The target is a TusA-family sulfurtransferase from Synechococcaceae, and the sequence used may be one domain of a longer protein. Proteins of this family carry sulfur on a conserved cysteine.

Target sequence: MNAAVPAASGGGDQTPEEAPEQIAIAACLDLVGTPCPLNFIRTRLALERIPDGAWLQVDLDPGEPLTMVSQGIAADGHGLRQAARNDGSVRLWIRRHGA

The site lies around C36 of the target. The loop residues P35, C36 and P37 lead into a helix bearing L38, F40, I41, R42, R44, L45 and E48, and a second helical stretch supplies E64, T67, M68, Q71 and G72. The surface is therefore mixed: greasy side chains and a proline-rich loop, with basic arginines near F40 and I41 and acidic residues at E48 and E64.

The binder is a minibinder of 89 residues, rich in charge and largely helical.

Starting binder sequence: DDDEDDEDEEEEEKIERIFLEIIKEIAEELKEAKKGGDRKRKFDEDVLLEKFRRAFKKFVKDNPPARRKMKKYEDGFKIYIRFRLKKNN

Backbone model:
Amino acid sequence: MNAAVPAASGGGDQTPEEAPEQIAIAACLDLVGTPCPLNFIRTRLALERIPDGAWLQVDLDPGEPLTMVSQGIAADGHGLRQAARNDGSVRLWIRRHGA
Amino acid sequence: DDDEDDEDEEEEEKIERIFLEIIKEIAEELKEAKKGGDRKRKFDEDVLLEKFRRAFKKFVKDNPPARRKMKKYEDGFKIYIRFRLKKNN
Repeated sequence: MNAAVPAASGGGDQTPEEAPEQIAIAACLDLVGTPCPLNFIRTRLALERIPDGAWLQVDLDPGEPLTMVSQGIAADGHGLRQAARNDGSVRLWIRRHGA
Repeated sequence: DDDEDDEDEEEEEKIERIFLEIIKEIAEELKEAKKGGDRKRKFDEDVLLEKFRRAFKKFVKDNPPARRKMKKYEDGFKIYIRFRLKKNN
């Protein structure tokens, strides 16, 4: 019954402090090396395949790929978290916000 | 079974390749317009979308399964070109 301790008392106004250990990832994309704008299109297509509120993990090259995908995802209203990786890539966790 | 799966994968790869070729041509055209000193940034969106539609429609004519995916690629193209035009402003 660990789901009974969602600690969801802090809705969307706080960072989901427990999210790092509780993020249920519905799908993963490895887009390192994938050129723009194909990386963005694939990200959007993958988001359409996961349930609303679910998380998509995407690995990207830094620079223009990161900027374009991040701006497009934010413009669509999806949640976004990111972390740099030791190999220089960036990992994104995108929370689908369905209409 | 396996033949259908192999065909679907090959078909998707072809569609992506054509899409990238169209993007490359349009990116070159944007570079040429910028060199010319023209103020085509806003105007280019509608023209570029039409160029994309014409090029992709030609491919779809020879590849009926791609027709079902055209709208998704068109939507992706619109977002990409808006990003490019915003960056060039």

The structures and the binding effects described here are all computed, not measured; they are plausible, but remain predictions. For this first parent sequence the model gave no dependable placement on the target, so its contacts could not be assigned.

The first mutant carried E11A, in the binder's helix 1. What E11 touched was unknown, for want of a trustworthy placement. Predicted binding was essentially unchanged, and the parent sequence was kept. The new A11 made no lasting contact with the target, which fits a position where losing a negative charge costs little.

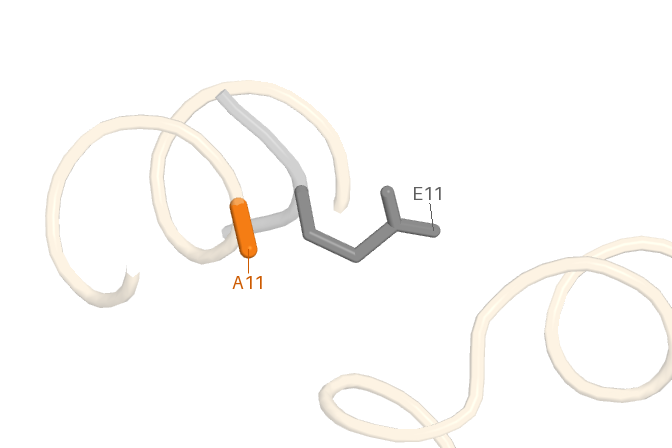
Close-up of E11A, with the old side chain in gray and the new one in orange; target residues would be blue, but none is close enough to be drawn. The close-ups each come from a single predicted structure, whose polar contacts are dashed; a bond that most other predictions lack is treated as absent in the text.

Next came E16F, one helical stretch further along helix 1. It exchanged an acidic side chain for a large aromatic one, and E16's contacts were likewise unassigned. The mutant was a poorer predicted binder, so E16 stayed. F16 could not be placed reliably either; loss of the negative charge near a site containing arginines may have contributed.

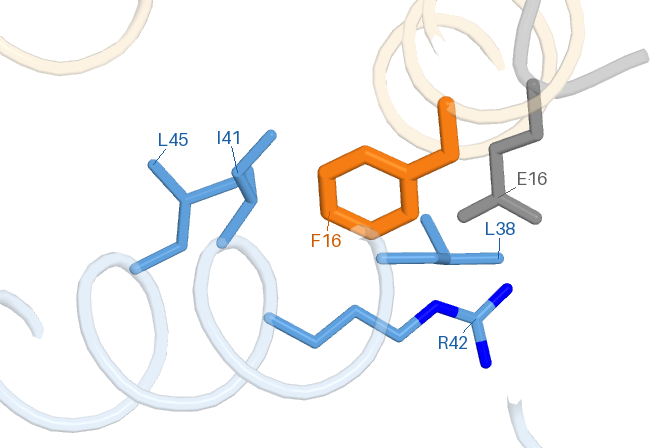
Close-up of E16F, with the target's L38, I41, R42 and L45.

Y80N altered helix 3 of the binder, replacing an aromatic ring with a small polar amide. Y80 had no contact that could be read from the model. The edit was predicted to weaken binding and was dropped. The placement remained uncertain, but the lost ring, with its size and greasy surface, is a reasonable suspect.

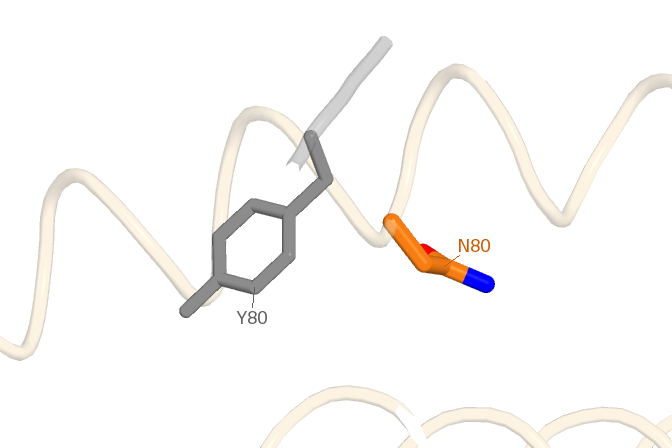
Close-up of Y80N, with the old binder laid onto the new pose; no target residue is close enough to be drawn.

Two neighbors in helix 3 then changed together, K72R and Y73P. The first kept a positive charge; the second put proline in place of tyrosine. Neither original residue had an assignable contact. The pair was computed to be unfavorable, and the parent sequence stood. Proline fits poorly within a helix, which may explain the loss, but this mutant cannot separate the two edits.

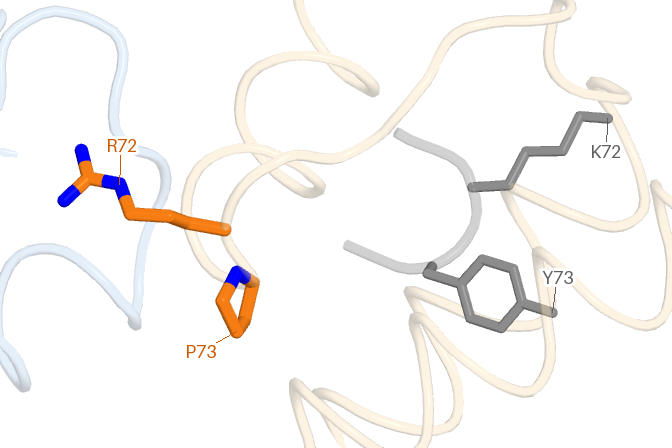
Close-up of K72R and Y73P, with the old binder laid onto the new pose; no target residue is close enough to be drawn.

K72V tested the first of those positions alone, trading a long basic side chain for a short greasy one. The contacts of K72 were still unknown. Predicted binding was weaker, and K72 was retained. V72 had no reliable placement, though the loss of positive charge is a plausible cause.

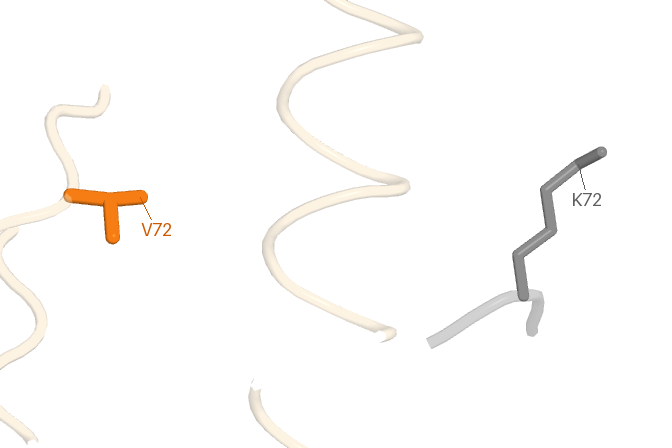
Close-up of K72V, with the old binder laid onto the new pose; no target residue is close enough to be drawn.

The following mutant paired F19K in helix 1 with F83Y in helix 3. One edit replaced a ring with a charged chain; the other merely added a hydroxyl to a ring. Neither phenylalanine had a known partner on the target. Together they made a poorer predicted binder and were not carried forward. Both edits make the binder more polar, which may suit a greasy surface less well, but the share of each is unknown.

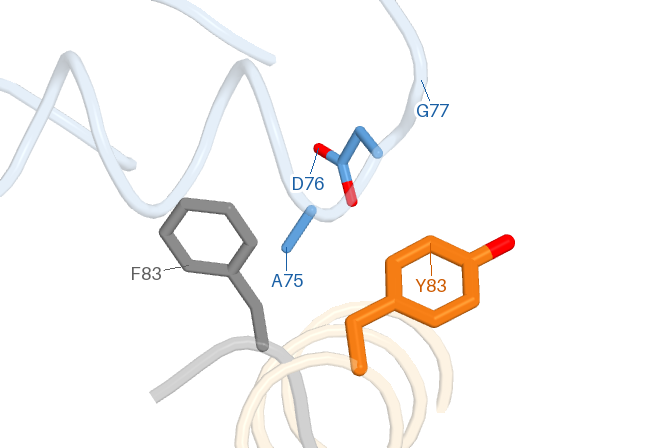
Close-up of F83Y, one of the two edits, with the old binder laid onto the new pose and the target's A75, D76 and G77.

D75E and K87F were also tried as a pair. D75E, in helix 3, lengthened an acidic side chain, while K87F, in the loop after it, replaced a positive charge with a ring. The original contacts could not be assigned. Predicted binding barely moved, and the parent sequence was unchanged. With the new residues also unplaced, the contacts do not show whether both edits were neutral or whether they offset each other.

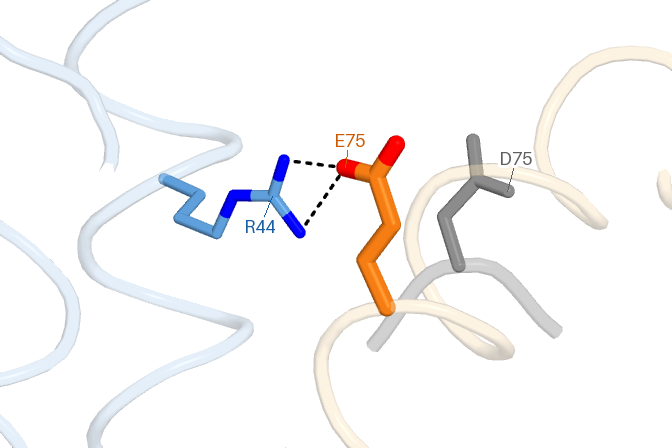
Close-up of D75E, one of the two edits, with the target's R44.

R84Y, near the end of helix 3, swapped a basic side chain for an aromatic one. No partner for R84 was known. The mutant came out level with its parent, which was kept. Y84 had no dependable contact, so the model offers no explanation beyond an apparent tolerance at this position.

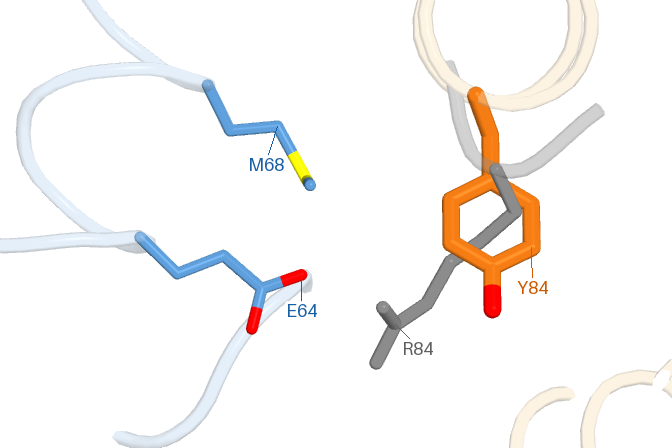
Close-up of R84Y, with the target's E64 and M68.

Y80 was then revisited with Y80E, which put a negative charge where the ring had been. Its contacts were as obscure as before. The edit was computed to be unfavorable and was rejected. Asparagine and glutamate differ in charge but both lack the aromatic ring, so the two results together suggest that the ring matters.

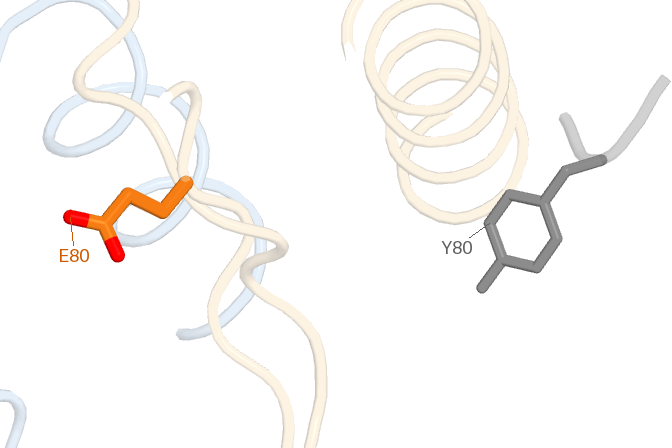
Close-up of Y80E, with the old binder laid onto the new pose; no target residue is close enough to be drawn.

K34I fell near the end of helix 1, replacing a long basic side chain with a branched greasy one. K34 had no assignable contact. This edit was predicted to strengthen binding by a large margin, and K34I became part of the parent sequence. I34 itself made no lasting contact with the target, so the gain is not explained by a new touch there. An indirect effect, perhaps on the binder's own packing, is possible. The contacts of the new parent could now be read.

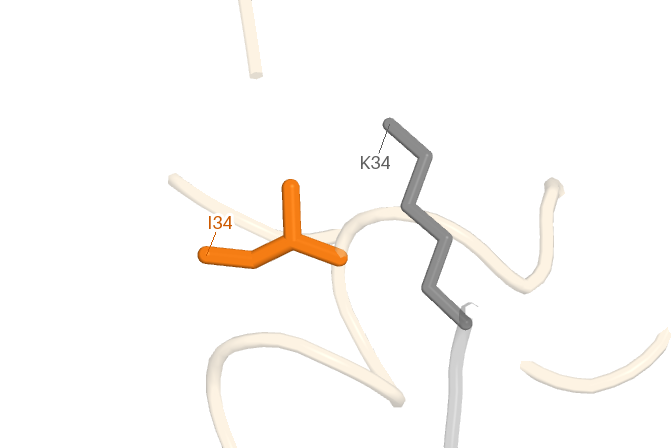
Close-up of K34I, with the old binder laid onto the new pose; no target residue is close enough to be drawn.

In that parent, G76 of helix 3 lay lightly against the target's P37, F40, I41 and R44. G76W placed the largest natural side chain there. Predicted binding was weaker, and glycine was restored. W76 did press against the target's F40, I41, R44 and L45, but the whole binder shifted: F19 lost P37 and L38, and K72 lost L45, while E12 gained L45. The bulk of tryptophan probably forced this poor exchange.

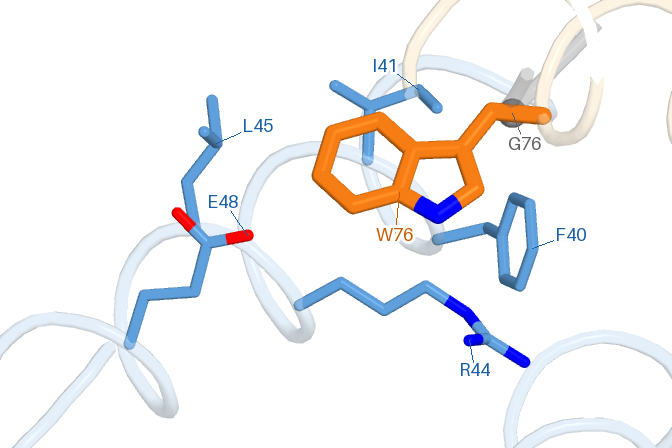
Close-up of G76W, with the target's F40, I41, R44, L45 and E48.

I23K and K72R were introduced together. In helix 1, I23 rested against the target's P37; in helix 3, K72 lay along L45 and E48 and formed a salt bridge with E48. The double mutant was a better predicted binder, and both edits were carried forward. K23 kept its contact with P37 and added a side-chain hydrogen bond to the backbone of the target's C36, while R72 reproduced the contacts of K72. The new hydrogen bond is the visible difference, though the pair does not isolate its contribution.

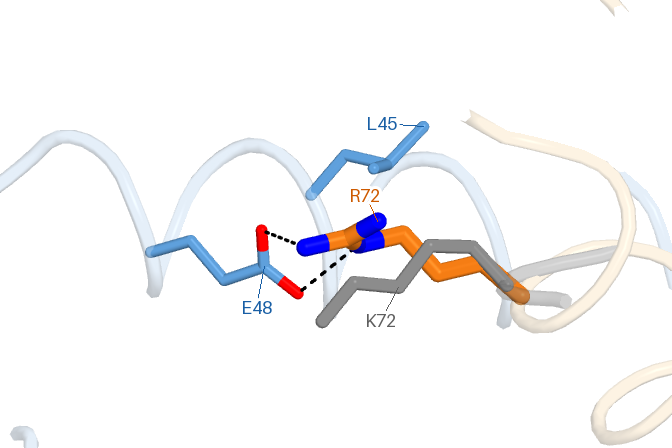
Close-up of K72R, one of the two edits, with the target's L45 and E48.

F77Y and F83Y each added a hydroxyl to a ring in helix 3. F77 only grazed the target's P37, whereas F83 nestled against E64, T67 and M68. Predicted binding was far weaker, and both phenylalanines were kept. Y77 still grazed P37, but Y83 no longer reached M68. A more polar ring may suit this greasy contact less well, yet the small change in contacts hardly accounts for so large a drop, and the edits were not separated.

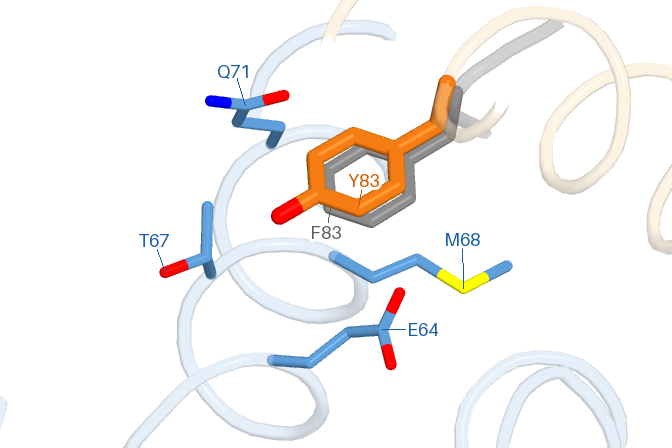
Close-up of F83Y, one of the two edits, with the target's E64, T67, M68 and Q71.

G76 was tested again with G76R, a long, positively charged replacement. The glycine now lay lightly against the target's P37, I41 and M68. The mutant was a far poorer predicted binder and was discarded. The model could no longer place it dependably on the target. Size is the likely problem, since tryptophan also failed here, and positive charge near the target's arginines may have added to it.

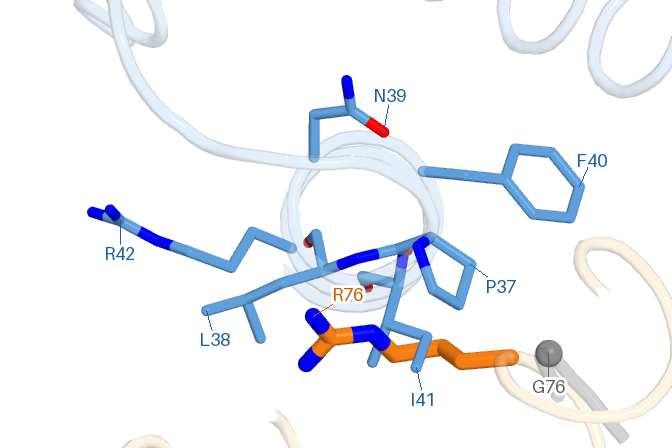
Close-up of G76R, laid onto the earlier design's pose, with the target's P37, L38, N39, F40, I41 and R42.

I79F exchanged one greasy side chain in helix 3 for a larger, aromatic one. I79 was in contact with the target's F40 alone. Predicted binding was stronger, and F79 joined the parent sequence. The ring kept F40 and also reached the target's M68, Q71 and G72, while the binder's F83 gained contact with Q71. The greater greasy surface of phenylalanine is the likely reason.

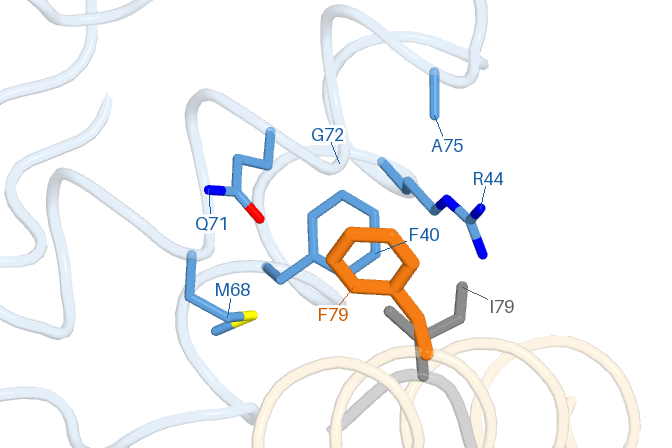
Close-up of I79F, with the target's F40, R44, M68, Q71, G72 and A75.

K23F then tested the lysine in helix 1 on its own. K23 held the hydrogen bond to the backbone of the target's C36 and lay against P37. Phenylalanine was computed to be unfavorable, and K23 remained. F23 still covered P37 but lost the hydrogen bond, and the binder's K69 now sat near the target's R49, like charge facing like. The lost polar contact probably mattered more than the added ring.

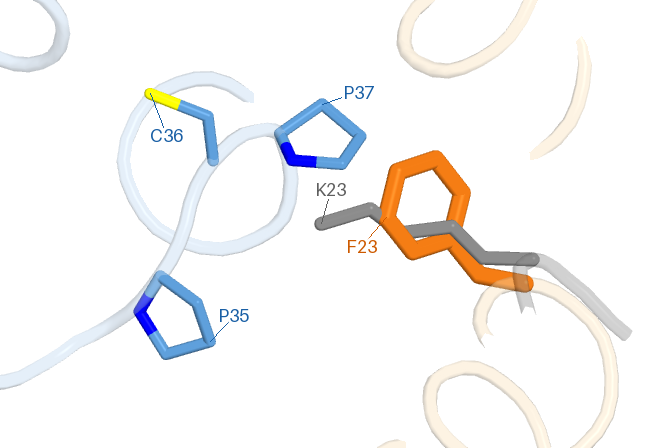
Close-up of K23F, with the target's P35, C36 and P37.

R17P and E28R both fell in helix 1, at positions with no lasting contact with the target. One introduced proline; the other reversed a charge. The pair was predicted to weaken binding and was not adopted. Neither new residue gained a steady contact, so any effect was probably indirect. Proline's tendency to disrupt helices is a plausible cause, but E28R cannot be excluded.

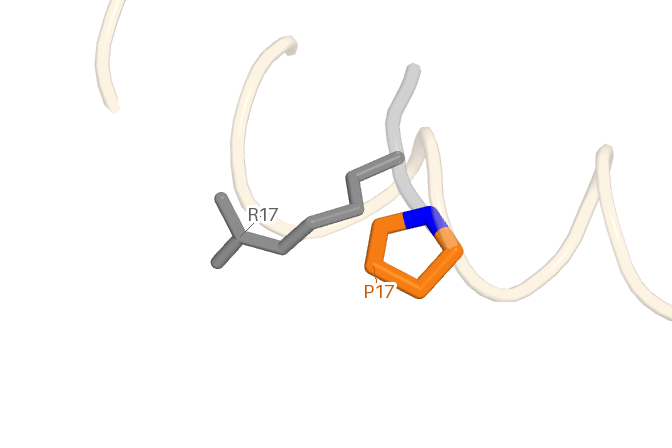
Close-up of R17P, one of the two edits, with the old binder laid onto the new pose; no target residue is close enough to be drawn.

E25R reversed a charge in helix 1, and K86A removed one near the end of helix 3. Neither E25 nor K86 held on to the target. Predicted binding was about the same, and the parent sequence stayed as it was. R25 and A86 made no steady contact either, consistent with positions outside the interface.

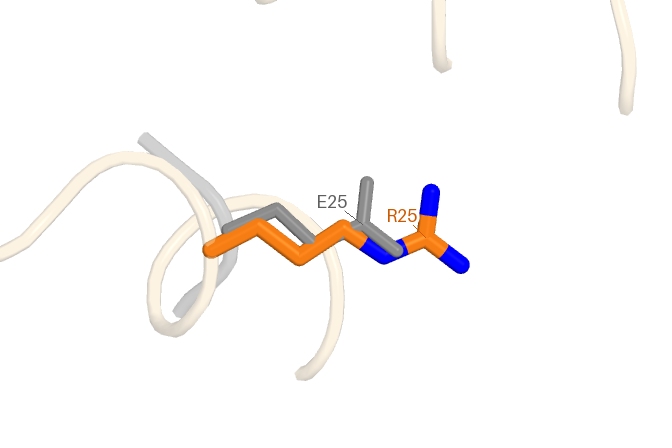
Close-up of E25R, one of the two edits; no target residue is close enough to be drawn.

K40S, in a loop, was combined with R84Q in helix 3. K40 had no steady contact with the target, but R84 formed a salt bridge with its E64. The mutant matched its parent in predicted binding, and neither edit was adopted. S40 remained clear of the target, while Q84 replaced the salt bridge with a hydrogen bond to E64. That polar link may have been enough to compensate.

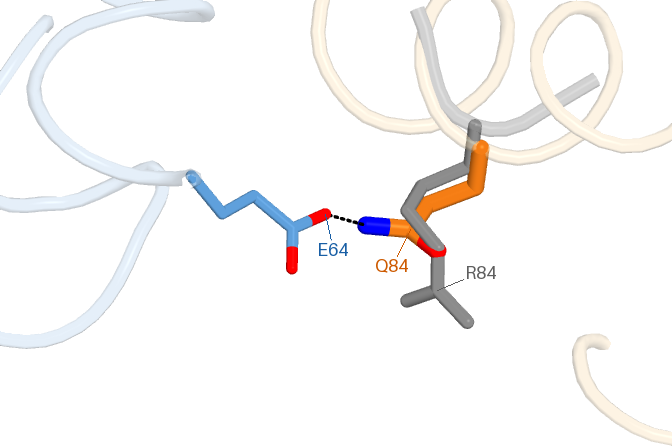
Close-up of R84Q, one of the two edits, with the target's E64.

The best design overall was thus the parent carrying K34I, I23K, K72R and I79F. It is predicted to bind far more strongly than the starting sequence, with a confidently modelled interface.

Final binder sequence: DDDEDDEDEEEEEKIERIFLEIKKEIAEELKEAIKGGDRKRKFDEDVLLEKFRRAFKKFVKDNPPARRKMKRYEDGFKFYIRFRLKKNN

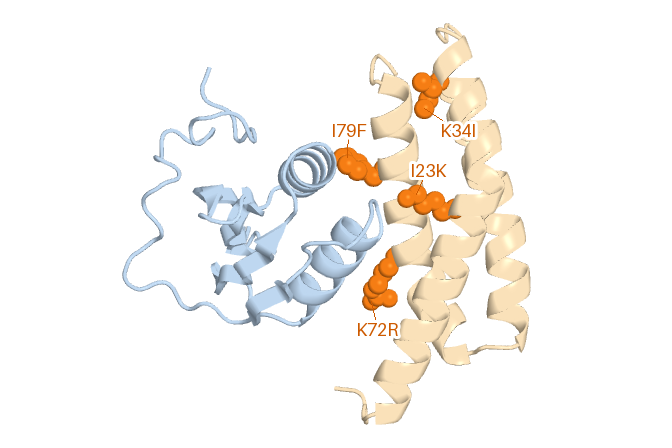
The whole final complex, with the target in pale blue, the binder in pale orange and the side chains that differ from the start as orange spheres.

For this target, the predictions favor a binder that lays two helices across the cysteine loop and the neighboring helices, matching greasy with greasy and charge with opposite charge. In the binder's helix 1, F19 covers the target's P37 and I41, and L20 covers P35 and L38. E16 meets L38 and pairs with R42; phenylalanine was predicted to be worse there, although that test was made before the placement was dependable. At position 23, a side chain that can both cover P37 and hydrogen-bond to the backbone of C36 is favored: lysine was predicted to be better than phenylalanine, while its advantage over isoleucine was seen only alongside K72R.

In helix 3, position 79 favors a large aromatic side chain, which spans the target's F40, M68, Q71 and G72. F83 lies against E64, T67, M68 and Q71, and tyrosine there appeared only in losing pairs, so its own cost is uncertain. Y80 sits against C36 and P37, and both ringless replacements were predicted to be worse. Y73 adds contact with I41. Position 72 calls for a positive charge to meet the target's E48: valine was worse, and arginine preserved lysine's contacts. R84 and K87 both pair with E64, but position 84 looks forgiving, since tyrosine and glutamine each left predicted binding about level.

The clearest thing to avoid is bulk at position 76, where the binder's glycine runs close to the target and both tryptophan and arginine were predicted to be harmful. Proline within the helices is also suspect, though it was tried only in pairs. Finally, K34I shows that a large predicted gain can come from a residue that never settles against the target, so positions outside the interface deserve testing too.